The surface that this nanobody covered on its target, an antibiotic biosynthesis monooxygenase from Novosphingobium, was mostly helical, with a few strand residues alongside. It mixed small alanines and a tryptophan with arginines and acidic side chains, so nonpolar patches lay close to charges of both signs.

Target sequence: MLLVIGHLRFPAGARAGVLAALAEITRETRAEPGCLFYDFAEDVLEPDCFRVSEGWRDAEALRGHWASAHMDRFRAAREALGMSERVVTLYETAGPTEI

Starting nanobody sequence: QVQLVESGGGLVQAGGSLRLSCAASGSISNFDSMGWYRQAPGKQREVVATSNNKGKLDYADSVKGRFTISRDNDKNTVDLQMNNLKPEDTADYYCRALHITRSLRMYTYWGQGTQVTVSS

Predicted complex (target, then binder):
């Protein structure tokens, strides 16, 4: 199981467009084979910061996501919306344990 | 090093056709995705058409039924057949390739672009 954890930043004036783009990519990504979860949330203290948490069954699922047409459209949308920061980290895990 | 070289752009009348070609050279073959983007003056760059390494094709709504992407993995090329061209198709067209390494590093490569002008 792979985890992808990070955040994206955008100008405050882009918020409505950002929410629409994040909703679209979330809907399309959650439908992918091997997507375990795919979540965006606004940071409670930093309104221009959007946190992402992704779970992928394996490397092949994540490769398929990165090469997908909806990710290509989302990358173009991020550029158009003026994304100022993207910090994303991949973690390899043995899988979930509920706590 | 990877280089992407576009060709086939030019001036064409509305309703006409052009075929764009992109050849990839260098140490990488079998890109995870290849495709075409375009950017009109004063506008954002947008996805036109893509082909992944499993043969899945995708098109922007504005070009569906008019444009056809084709990929030749042996020649490491991706072509865009553009039919029934409209003035709104006027843009710089860019070839783009994605390579994802076995260690899950993603590399994006862009061509220098080729100009397409569609006159009314």
């Amino acid at each position: 199981m792979l985890l992808v954890i990070g955040h994206l930043r955008f100008p405050a004036g882009a918020r409505a467009g950002v929410l629409a783009a994040l909703a679209e990519i979330t809907r399309e990504t959650r439908a992918e084979p091997g997507c375990l979860f795919y979540d965006f949330a606004e940071d409670v203290l930093e309104p221009d910061c959007f946190r992402v948490s992704e779970g992928w069954r394996d490397a092949e699922a994540l490769r398929g996501h990165w090469a997908s047409a909806h990710m290509d459209r989302f990358r173009a949308a991020r550029e158009a919306l003026g994304m100022s920061e993207r910090v994303v980290t991949l973690y390899e895990t043995a899988g979930p344990t509920e706590i | 090093q990877v280089q992407l070289v576009e060709s086939g752009g030019g001036l064409v009348q509305a309703g006409g056709s052009l075929r764009l070609s992109c050849a990839a050279s260098g140490s990488i073959s079998n890109f995870d995705s290849m495709g075409w983007y375009r950017q009109a003056p004063g506008k954002q760059r947008e996805v036109v058409a893509t082909s992944n390494n499993k043969g899945k094709l995708d098109y922007a709504d504005s070009v569906k039924g008019r444009f056809t992407i084709s990929r030749d993995n042996d020649k490491n090329t991706v072509d865009l057949q553009m039919n029934n061209l409209k003035p709104e198709d006027t843009a710089d067209y860019y070839c783009r390739a994605l390579h994802i390494t076995r260690s899950l590093r993603m590399y994006t490569y862009w061509g220098q672009g080729t100009q397409v002008t569609v006159s009314s």

All structures and outcomes described here came from computational assessment of the interface, not from experiments. Residues are numbered sequentially along each chain, not by an antibody scheme. Each variant was made from the best design up to that point, called the working design, and compared with it.

R96I, in the binder's CDR3 loop, was disfavored by the calculation. The arginine had formed a salt bridge with target D72, whereas the isoleucine made no lasting contact with the target. Removing the positive partner of that carboxylate probably accounted for the loss, and R96 stayed.

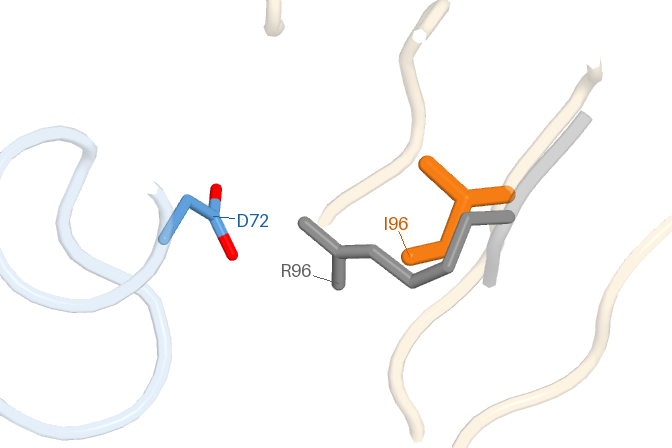
R96I beside target D72, with the old side chain in gray, the new one in orange and the target in blue. Only one of the repeated predictions is pictured each time, with dashes for its possible hydrogen bonds; the text goes by what most predictions agree on, which may be fewer bonds.

T101D, further along CDR3, decreased predicted affinity and was dropped. Both threonine and aspartate made a backbone hydrogen bond to target R63, so the contacts did not explain the difference. Placing an acid near an arginine had not been enough to create a salt bridge.

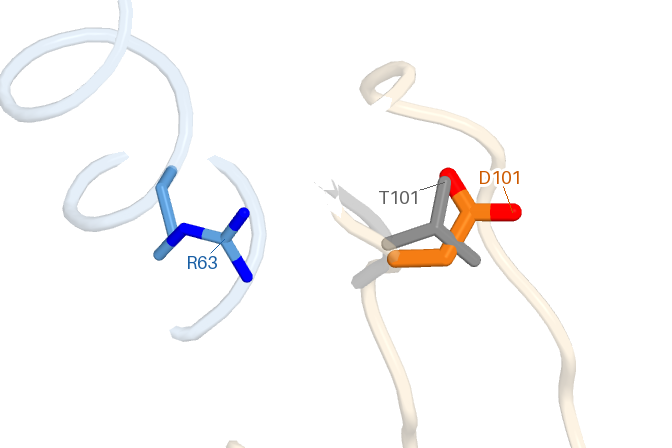
T101D shown with target R63.

With T50V in CDR2, the nanobody was far less likely to bind, by the model. The threonine had only grazed target A69 and D72, yet the valine variant could not be placed reliably on the target. Valine has nearly the same shape but carries a methyl in place of the hydroxyl, which suggested that a small polar group mattered near D72. T50 was retained.

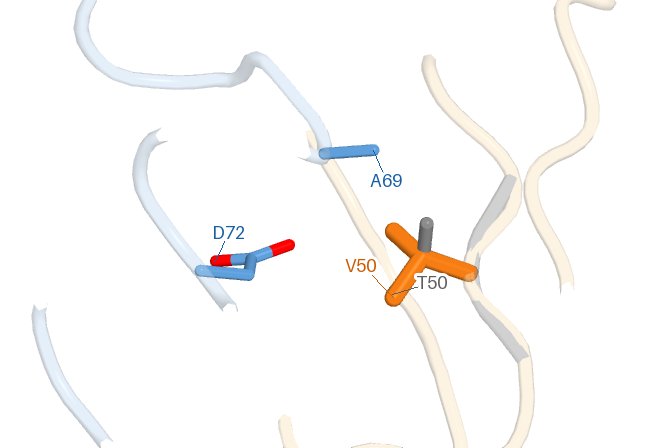
T50V overlaid on the earlier design's pose, with target A69 and D72.

The CDR3 variant L104M was predicted to bind more weakly and was set aside. Leucine had rested against target A59, R63, W66 and L90, and methionine kept these neighbors while also reaching L62. Elsewhere, however, target R63 lost its salt bridge with binder D32 and its backbone hydrogen bond with binder I100. The longer side chain may have gained its extra contact by disturbing the surrounding fit.

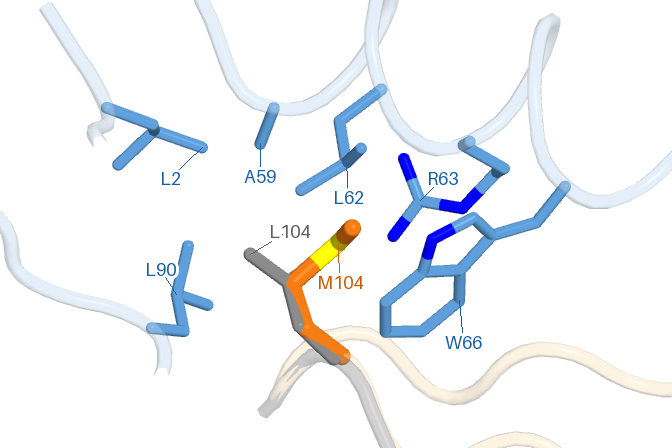
L104M among target L2, A59, L62, R63, W66 and L90.

M106Q, also in CDR3, increased predicted affinity. Methionine had lain against target W66 and R75, and glutamine preserved the contact with W66 while forming a hydrogen bond to R75. Its similar reach and neutral, polar tip plausibly suited a spot where an aromatic ring adjoined a charged group. This variant became the working design.

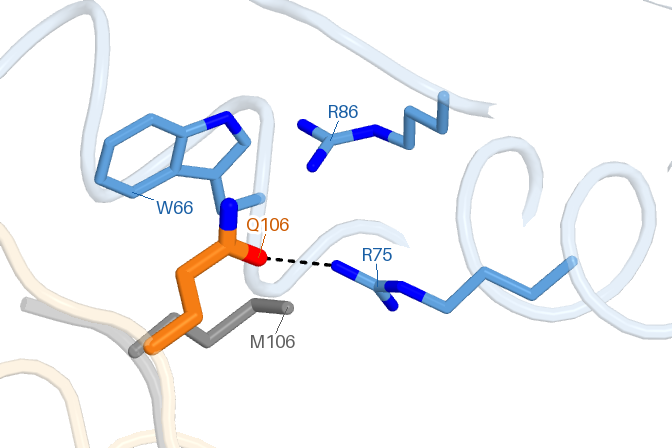
M106Q with target W66, R75 and R86.

R102K in CDR3 left predicted affinity about the same. Arginine and lysine each only brushed target R63, consistent with an exchange of like charges at a position that contributed little. The mutation was not carried forward.

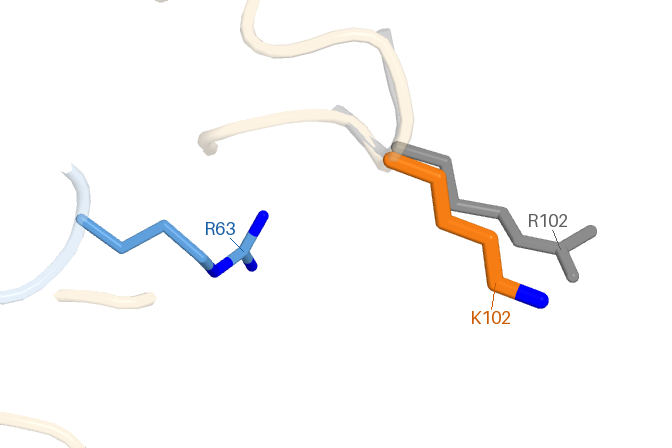
R102K near target R63.

L104I was strongly disfavored by the calculation. Where leucine had fitted against target A59, R63, W66 and L90, isoleucine left the nanobody with no dependable binding arrangement. The two are isomers, but isoleucine branches closer to the backbone. Together with the methionine result, this suggested that the site needed leucine's shape as well as its hydrophobicity, and L104 stayed.

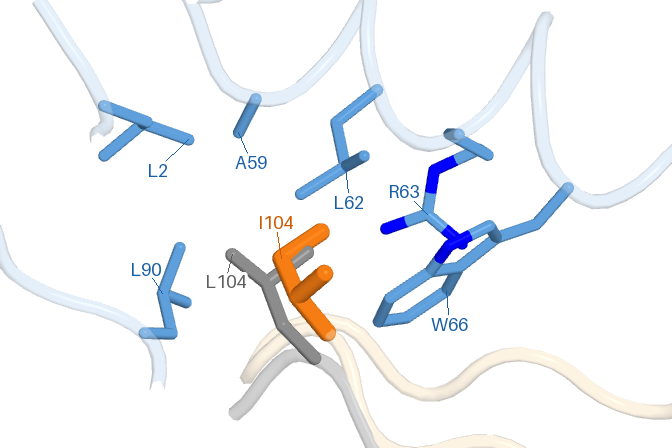
L104I with target L2, A59, L62, R63, W66 and L90.

The CDR3 mutation L98V caused a large decrease in predicted affinity and was rejected. In the working design, leucine made only glancing contact with target W66, A67 and R75, but with valine the model found no convincing complex. Such light contacts did not explain so large an effect, although the leucine may have supported the conformation of its loop.

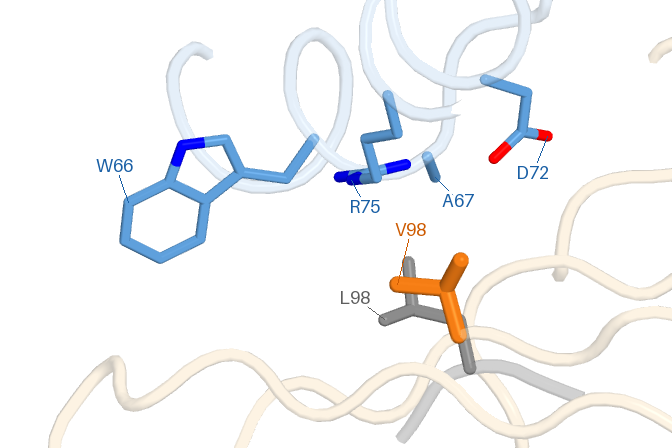
L98V beside target W66, A67, D72 and R75.

T101D, tried again now that the binder carried Q106, was neither favored nor disfavored by the calculation. The backbone hydrogen bond to target R63 persisted, while a salt bridge between binder R45 and target E79 disappeared. These contacts did not show why the mutation was better tolerated this time. It had helped in neither background, and T101 remained.

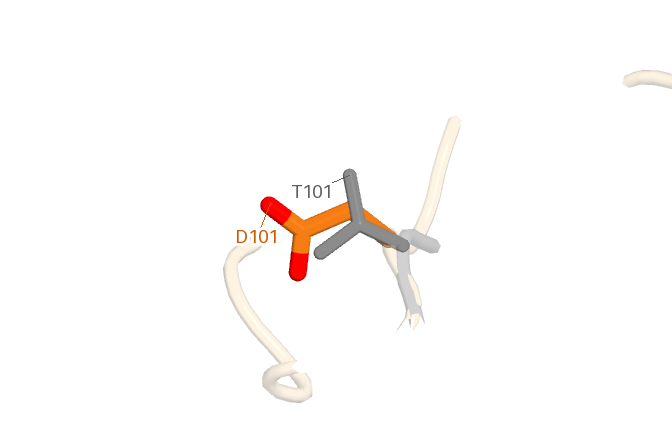
T101D, with no target residue close enough to be drawn.

The L98N variant was predicted to bind much more weakly and was discarded. Leucine's faint contacts with target W66, A67 and R75 again gave way to an uncertain placement of the whole nanobody. Since both a smaller hydrophobic residue and a polar one of similar size had fared badly, position 98 seemed to need leucine's combination of shape and nonpolar character.

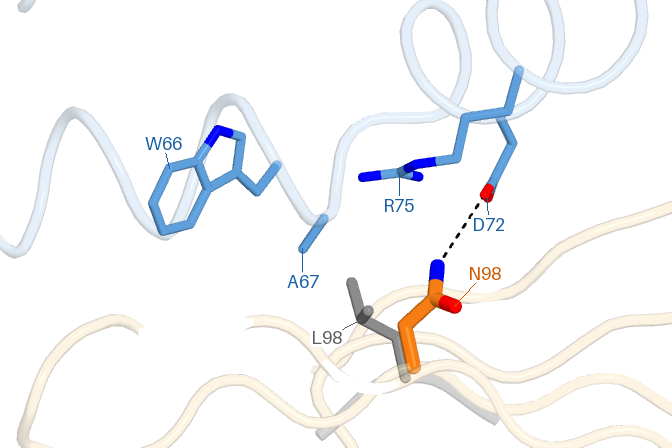
L98N beside target W66, A67, D72 and R75.

S33N in CDR1 made the nanobody more likely to bind, by the model. Serine had simply sat against target A67. Asparagine kept that contact and added hydrogen bonds to the backbone of A67 and to target D72, probably because its longer amide side chain reached partners that the serine had left unused. N33 joined Q106 in the working design.

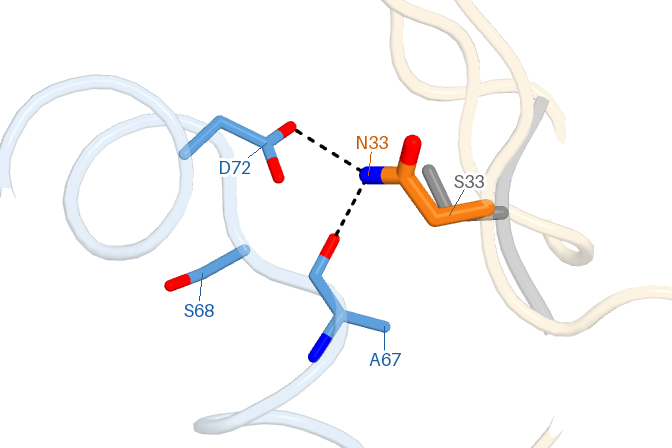
S33N with target A67, S68 and D72.

With Q106F, predicted affinity decreased sharply. Glutamine had touched target W66 and hydrogen-bonded to R75, whereas the phenylalanine variant had no well-defined position on the target. An aromatic ring can in principle pair with either tryptophan or arginine, but here it was probably too bulky and rigid, and it could not replace the hydrogen bond. Q106 was kept.

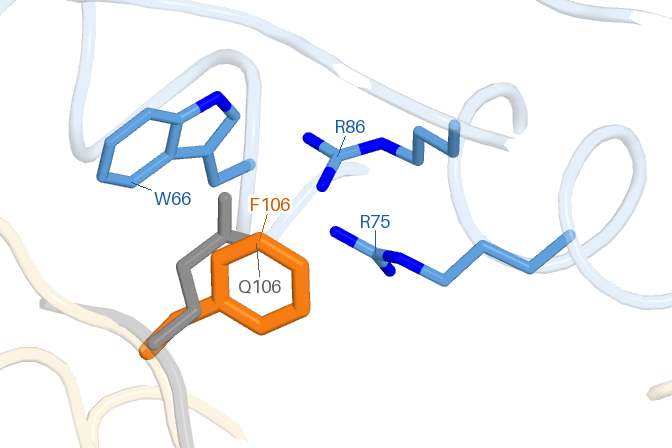
Q106F with target W66, R75 and R86.

The CDR3 variant H99Y was predicted to bind about as tightly as the working design. Neither histidine nor tyrosine engaged the target consistently, which fitted the lack of an effect, and the mutation was not adopted.

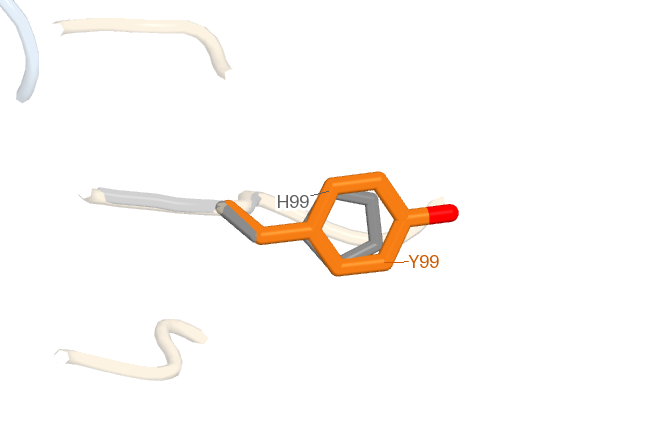
H99Y, with no target residue near enough to appear.

Q106E was heavily disfavored by the calculation and went no further. Glutamine's contacts with target W66 and R75 gave way to a complex that could not be modelled with confidence. Glutamate has almost the same shape and might have been expected to pair with R75. One possible explanation was that shielding a full charge from water beside W66 cost more than the pairing could repay.

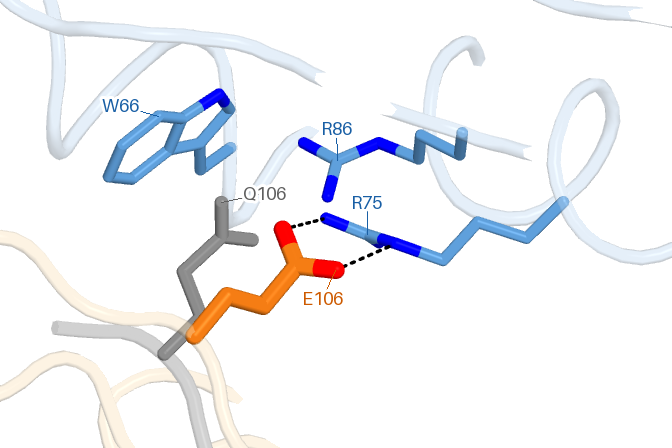
Q106E with target W66, R75 and R86.

N52V in CDR2 was favored by the calculation and entered the working design. Asparagine had scarcely reached target A67, while valine settled against both A67 and S68. Nearby, binder T50 gained contact with target A69 and exchanged simple packing on D72 for a hydrogen bond. In return, binder N33 stopped packing against A67, and binder K54 lost its salt bridge with target E60. A closer fit of CDR2 over these small target residues apparently outweighed the losses.

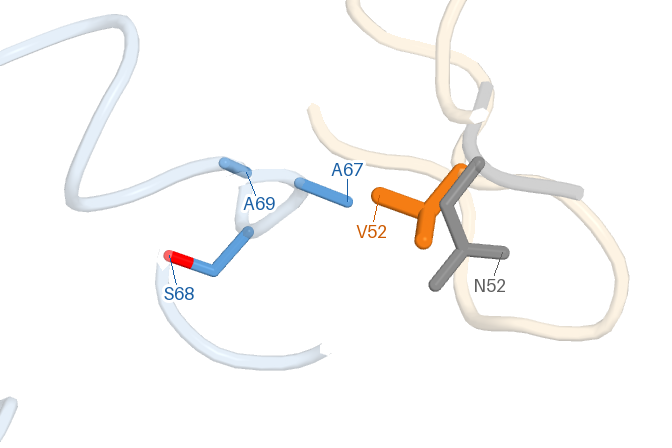
N52V beside target A67, S68 and A69.

T50K made binding far less likely, by the model. Threonine now lay against target A69 and hydrogen-bonded to D72, and with lysine no reliable complex emerged. Although its charge complemented D72, lysine was probably too long for the space. Read alongside T50V, this pointed to a need for both small size and a hydroxyl, and T50 stayed.

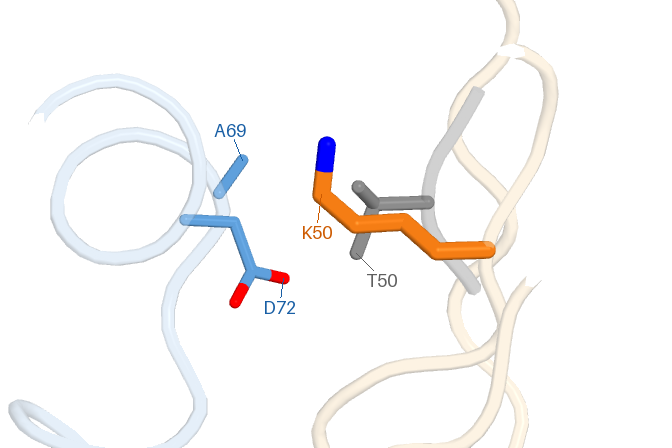
T50K with target A69 and D72.

The Q106I variant was predicted to bind more weakly and was not kept. Isoleucine still met target W66 but could not hydrogen-bond to R75. Binder I100 gained contact with target A67, while binder V47 lost contact with R73 and binder T50 lost its hydrogen bond to D72. As with methionine, nonpolar contact alone seemed to serve this position less well than a neutral amide did.

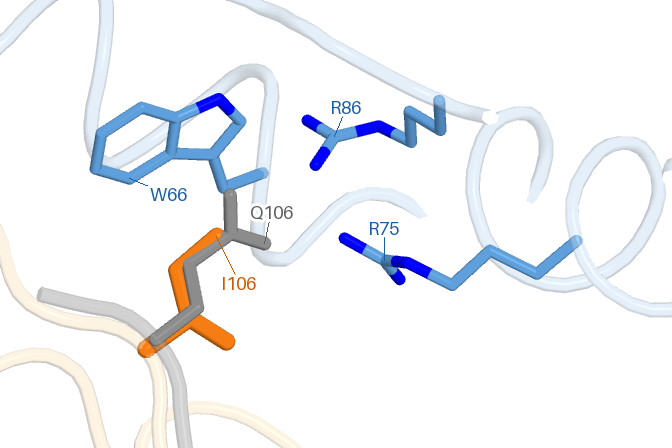
Q106I with target W66, R75 and R86.

The best design overall was S33N+N52V+M106Q. It was predicted to bind much more tightly than the starting nanobody, and its interface was modelled with confidence.

Final sequence: QVQLVESGGGLVQAGGSLRLSCAASGSISNFDNMGWYRQAPGKQREVVATSVNKGKLDYADSVKGRFTISRDNDKNTVDLQMNNLKPEDTADYYCRALHITRSLRQYTYWGQGTQVTVSS

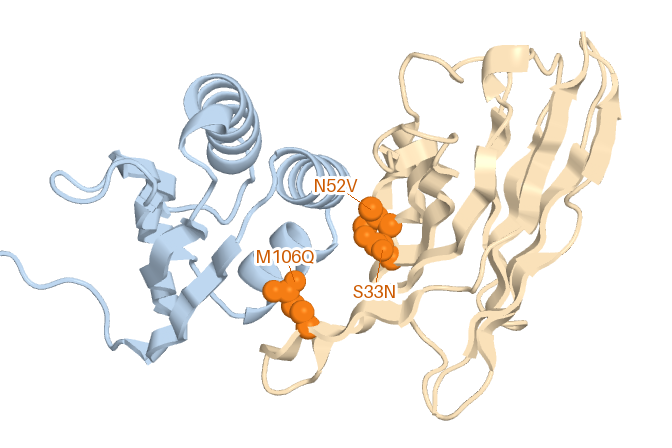
The whole final complex, with the target in pale blue, the binder in pale orange and the side chains of S33N+N52V+M106Q as orange spheres.

Taken together, the predictions favored a binder that surrounded target D72 with polar partners: a positive arginine at 96, an amide at 33 and a small hydroxyl side chain at 50. Beside these, a compact nonpolar valine at 52 suited target A67 and S68. Target W66 was covered by binder I100, a leucine at 104 and a neutral glutamine at 106 that also hydrogen-bonded to target R75. Leucine was preferred at 98 despite its slight contact. Binder I100 and T101 held target R63 through backbone hydrogen bonds, while binder R45 and D58 formed salt bridges with target E79 and R73, respectively, and framework residues Q44 and V47 added packing. Of those six binder positions, only 101 was varied.

The predictions argued against removing the charge at 96, losing the hydroxyl or adding length at 50, and replacing either leucine, even with a similar hydrophobic residue. At 106 they preferred glutamine to the nonpolar chains tried, and by a wide margin to an aromatic ring or an acid. The changes at 99, 101 and 102 offered no predicted gain, and neither did any new charge placed near an opposite one on the target. What the calculation favored were uncharged side chains of modestly changed size that added a hydrogen bond or closer packing.